Researcher: The surface our minibinder covers is a patch of strands and adjoining loops on a FecR domain-containing protein from Bacillales, possibly just one domain of it.

The target sequence is MAKLSKSGAFHFTTSGTKALFVVPKGVDGTIAISNNSNKAFVLLLNGAITISVKPYTIARIGTLSGGFSTRVAIRTRGAVNGAFIFQQT

The 94-residue starting binder is MKYKVYIDKKKGEIILRPAGKDKKDKNYEIRITITKDKKLYLYHKFKGKGVRLFADSEDQIEVLLDYLLKIFKKNLSKKKYEELKKIVEESLKQ

How do they meet?

Modeller: Binder strand 5 pairs with the target backbone at G62 and L64, while binder helix 1 lies across target I49, I51, R60 and I61. However plausible, these structures and binding effects are computed, not measured. Each mutant is compared with the incumbent, the best design so far.

Researcher: Take L42→M with R52→W. L42, on strand 4, grazes target I49, and R52, on strand 5, pairs backbones with target L64 and rests against it. Is this mutant worth pursuing?

Modeller: No, it is predicted to bind worse, and no reliable pose emerges. A bulky indole may fit poorly beside the paired strands, but either mutation could be responsible.

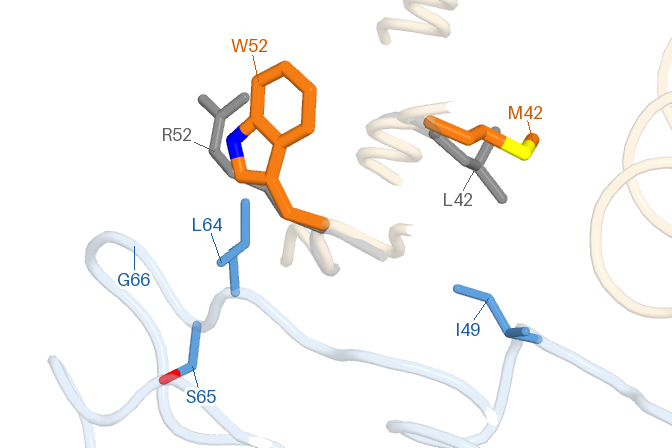
R52→W and L42→M near target I49, L64, S65 and G66, with old side chains gray, new ones orange and target residues blue. Throughout, dashed lines are the polar contacts of just the one model drawn; the text counts only contacts that most of the models share.

Researcher: Q60, on helix 1, lies against target R60. Tell me if Q60→H compromises binding.

Modeller: Yes, severely in the prediction, which leaves the placement uncertain. A rigid ring may be unable to follow the arginine as flexible glutamine does.

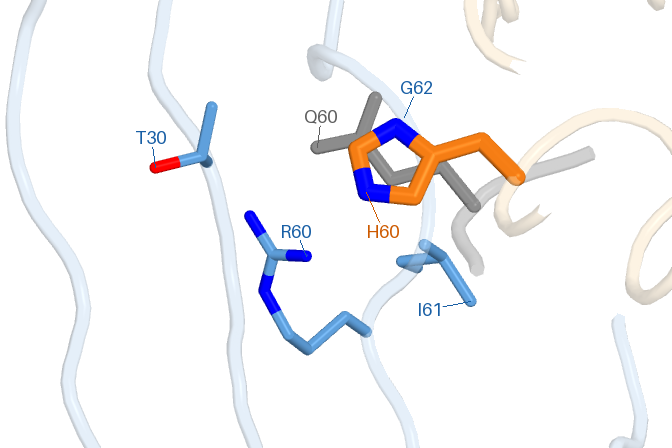
Q60→H near target T30, R60, I61 and G62.

Researcher: On strand 5, L53 nestles among target L45, I49, I61 and T63. F54 pairs backbones with target G62 and covers G62, T63 and L64. Would binding be better or worse after L53→M and F54→W?

Modeller: Much worse, by the prediction, with no dependable pose. Reshaping two central side chains probably spoils a close fit, though their effects can't be separated.

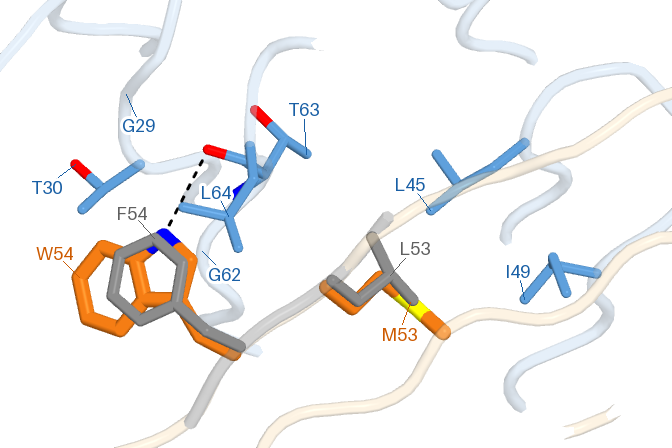
L53→M and F54→W near target L45, I49, G62, T63 and L64.

Researcher: Is F54→L with Q60→V worth pursuing? The old residues cover the target's G62 to L64 stretch and its R60, respectively.

Modeller: No, predicted binding falls sharply and the pose is unresolved. Leucine lacks the flat aromatic face, and valine is short and a poor helix former. Either could matter.

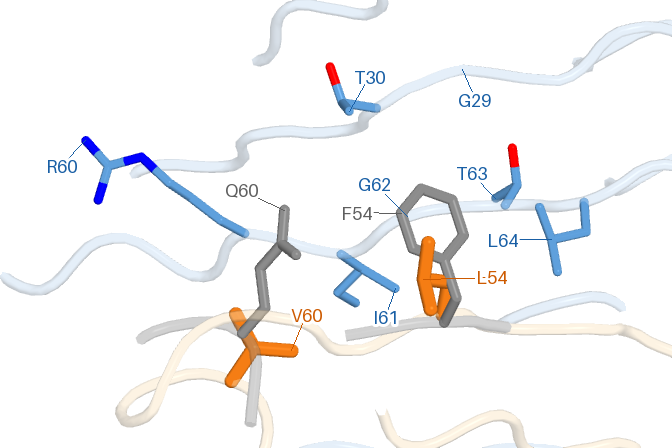
F54→L and Q60→V near target R60, G62, T63 and L64.

Researcher: Tell me if L53→F alone compromises binding, given leucine's seat among target L45, I49, I61 and T63.

Modeller: Yes, the predicted loss is large, with no trustworthy pose. Methionine here was also in a losing mutant, so the site seems to need leucine's shape as well as its hydrophobicity.

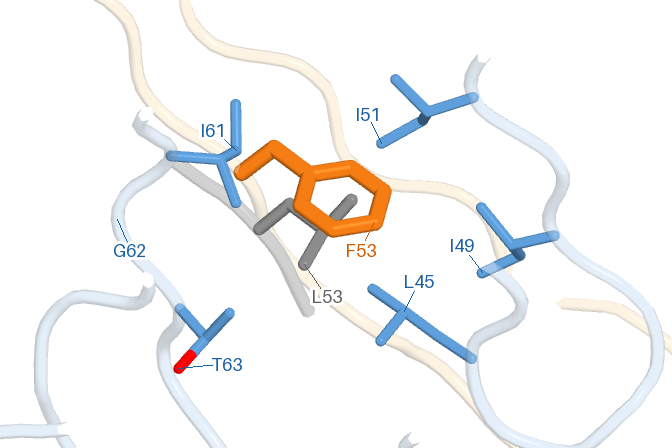
L53→F near target L45, I49, I61 and T63.

Researcher: L42 only brushes target I49. Better or worse after L42→I?

Modeller: Worse, the prediction says. Isoleucine keeps no lasting hold on the target. So faint a contact hardly explains the loss, and the altered branching may instead disturb the binder's own packing.

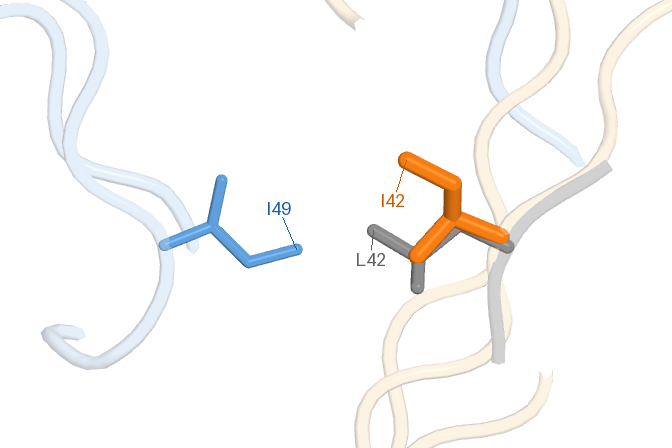
L42→I near target I49.

Researcher: In the loop before strand 5, K47 has no persistent target contact and G50 skims target N46 and F68. Is K47→S with G50→P worth pursuing?

Modeller: Yes, it is predicted to bind better and becomes the incumbent. P50 settles against target F68, while S47 stays clear. Proline suits an aromatic neighbour and may stiffen the loop, though this pair doesn't isolate its effect.

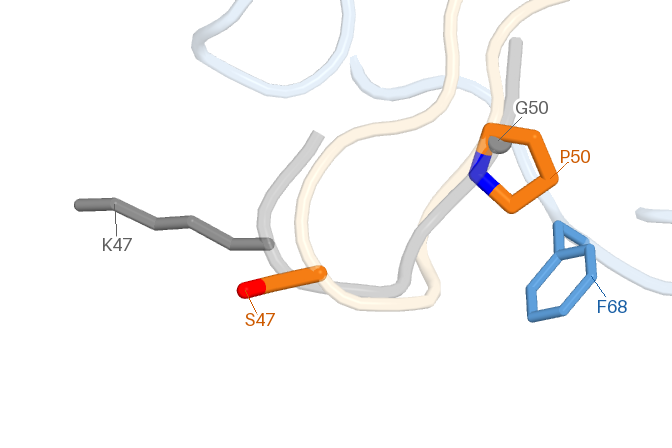
G50→P and K47→S, with target F68.

Researcher: Tell me if L42→D with R52→K compromises binding. L42 is at the fringe of target I49, and R52 lies along target L64.

Modeller: Yes, predicted binding drops heavily and no convincing pose remains. Aspartate puts a charge at a probably hydrophobic position, and lysine lacks arginine's broad guanidinium group. Both may contribute.

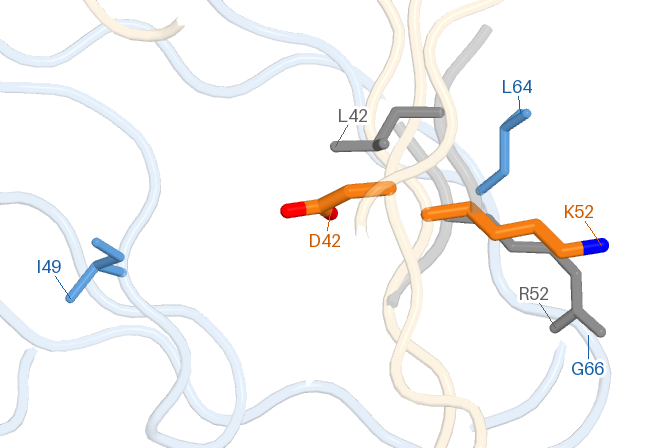
R52→K and L42→D near target I49, L64 and G66.

Researcher: Loop residue F46 leans on target A48. Would binding be better or worse after F46→L?

Modeller: Neither, it is expected to be similar. Leucine still meets target A48, whose small methyl group apparently needs no aromatic partner. The incumbent keeps F46.

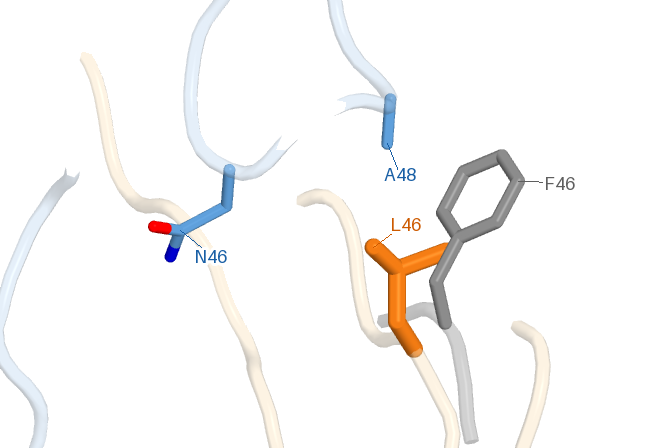
F46→L near target N46 and A48.

Researcher: D22 sits in a loop with no regular target contact. Is D22→Y worth pursuing?

Modeller: Yes, predicted binding improves, making this the incumbent. Y22 doesn't engage the target either, but the backbone of binder P50 now hydrogen-bonds to target N46, and binder R52 reaches target F68. The effect is presumably indirect, and the contacts don't reveal how it arises.

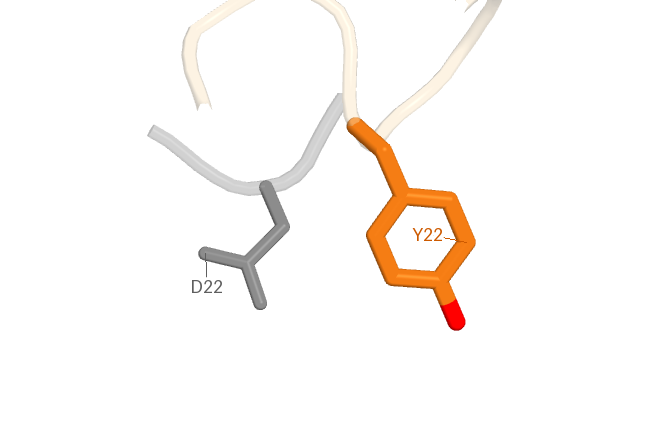
D22→Y, with no target residue close enough to be drawn.

Researcher: V63, on helix 1, fits against target I51 and A59, while S91, on helix 2, has no stable target contact. Tell me if V63→L with S91→K compromises binding.

Modeller: Yes, badly in the prediction. L63 keeps the same partners and K91 stays clear. Binder L53 gains target T50, and binder Y67 hydrogen-bonds to the target's I49 backbone. But binder H44, F46 and V51 lose target I49, A48 and N46, respectively. The longer leucine may shift the binder, although S91→K can't be excluded.

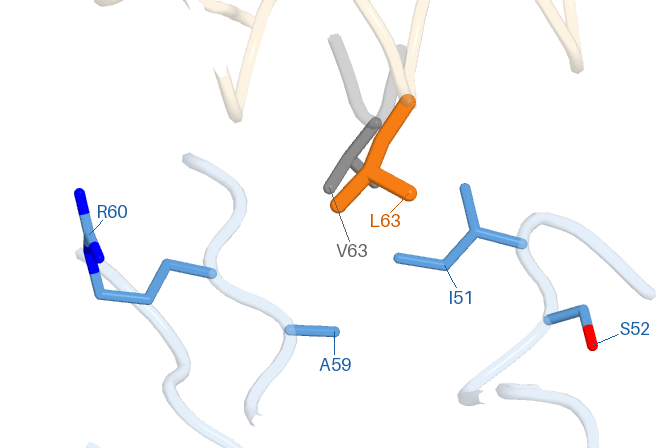
V63→L near target I51, S52, A59 and R60.

Researcher: Binder F46 touches target A48, and binder L64, on helix 1, presses on target I61. Better or worse after F46→L with L64→A?

Modeller: Worse, as modelled. L46 retains target A48, but A64 scarcely reaches target I61. Binder L53 loses target L45 and T63, and binder Y67 loses target I51, despite new contacts from binder F54, V63 and K70. Since F46→L was neutral earlier, the likely cause is alanine leaving a hydrophobic gap.

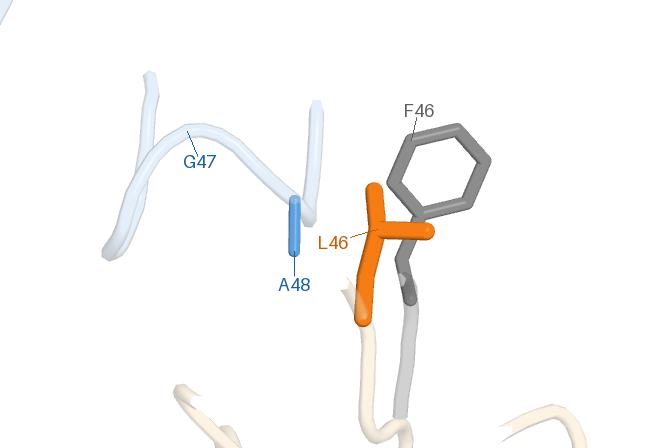
F46→L near target G47 and A48.

Researcher: P50 bonds to target N46 and rests on target F68, while A55, on strand 5, lightly touches target I61. Is P50→G with A55→G worth pursuing?

Modeller: No, it is expected to bind worse. G50 only skims those partners and G55 has no lasting contact. Binder R52 loses target F68, though binder K49 picks it up. This fits a useful role for proline, but glycine at 55 may also loosen the strand.

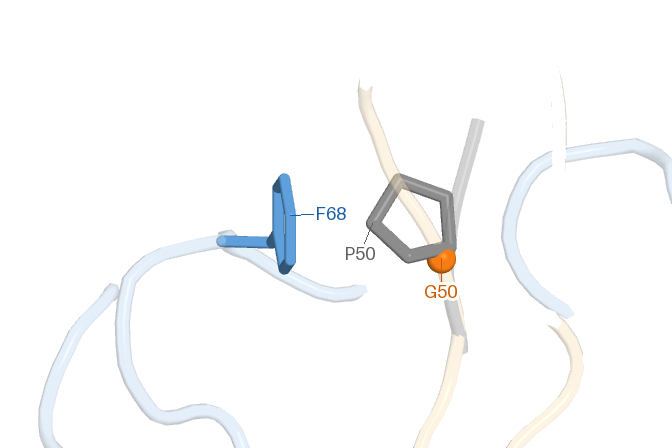
P50→G beside target F68.

Researcher: Tell me if A55→P with Y67→W compromises binding. A55 grazes target I61, and Y67, on helix 1, spans target I49, T50 and I51.

Modeller: Yes, the predicted loss is severe and the pose is unreliable. Proline removes a backbone hydrogen-bond donor from the strand, and tryptophan may crowd the target. Neither is isolated here.

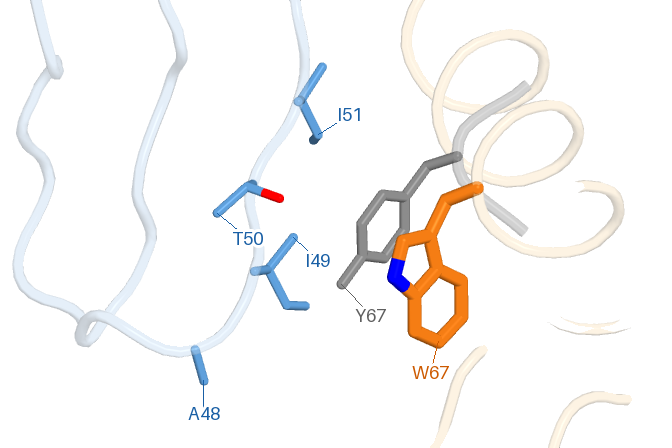
Y67→W near target A48, I49, T50 and I51, with the mutant laid onto the earlier design's pose.

Researcher: E13, on strand 2, has no consistent target contact, and Q60 lies against target R60. Better or worse after E13→R with Q60→M?

Modeller: Better in the prediction, so both enter the incumbent. M60 touches target I61 as well as R60, while R13 stays clear. Binder K49 replaces F46 against target A48. Unlike histidine or valine, methionine keeps glutamine's flexible reach, and it adds nonpolar surface. That could explain the gain, though the charge reversal at 13 may contribute.

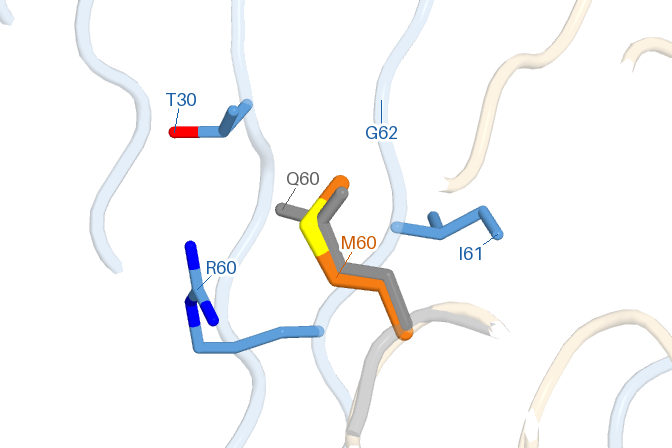
Q60→M near target T30, R60, I61 and G62.

Researcher: R52 now pairs with target L64, contacts L64 and F68, and hydrogen-bonds to the target's S65 backbone. M60 covers target R60 and I61. Is R52→K with M60→E worth pursuing?

Modeller: No, predicted binding is weaker. K52 keeps target L64 but loses F68 and S65, and E60 keeps only target R60, without a salt bridge. Binder H44 takes over target A48 from K49. Both mutations give up contacts, so they may share the cost.

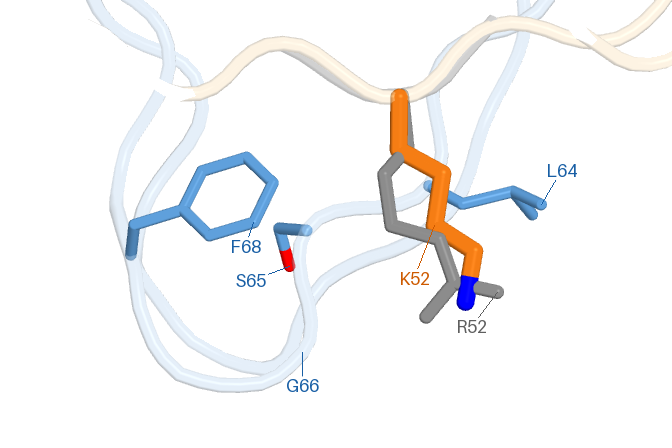
R52→K near target L64, S65, G66 and F68.

Researcher: Which design comes out best?

Modeller: The one carrying E13→R, D22→Y, K47→S, G50→P and Q60→M. It is predicted to bind far better than the start, with a confidently modelled interface.

Its sequence is MKYKVYIDKKKGRIILRPAGKYKKDKNYEIRITITKDKKLYLYHKFSGKPVRLFADSEDMIEVLLDYLLKIFKKNLSKKKYEELKKIVEESLKQ

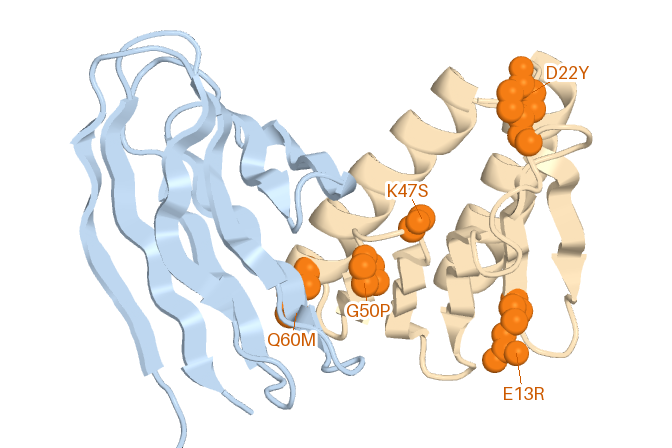
The final complex, with the target pale blue, the binder pale orange and side chains that differ from the start as orange spheres.

Researcher: What does this target want from a binder?

Modeller: The predictions favor a strand that pairs with target G62 and L64. On it, they favor arginine at binder 52 to reach target S65 and F68, leucine at 53 among target L45, I49 and I61, and phenylalanine at 54. Proline at binder 50 suits target F68.

On the binder's helix, they favor D59 in a salt bridge with target R60, a long, flexible, nonpolar residue at 60, compact valine at 63, leucine at 64 against target I61, and tyrosine at 67 across target I49 to I51. Several of these preferences rest on paired mutations, and D59 is untested.

Binder 46 tolerates leucine, whereas L42 seems best left alone despite its faint contact. The predictions argue against extra bulk in the central contacts, a gap at binder 64, histidine at 60, and glycine or proline at 55.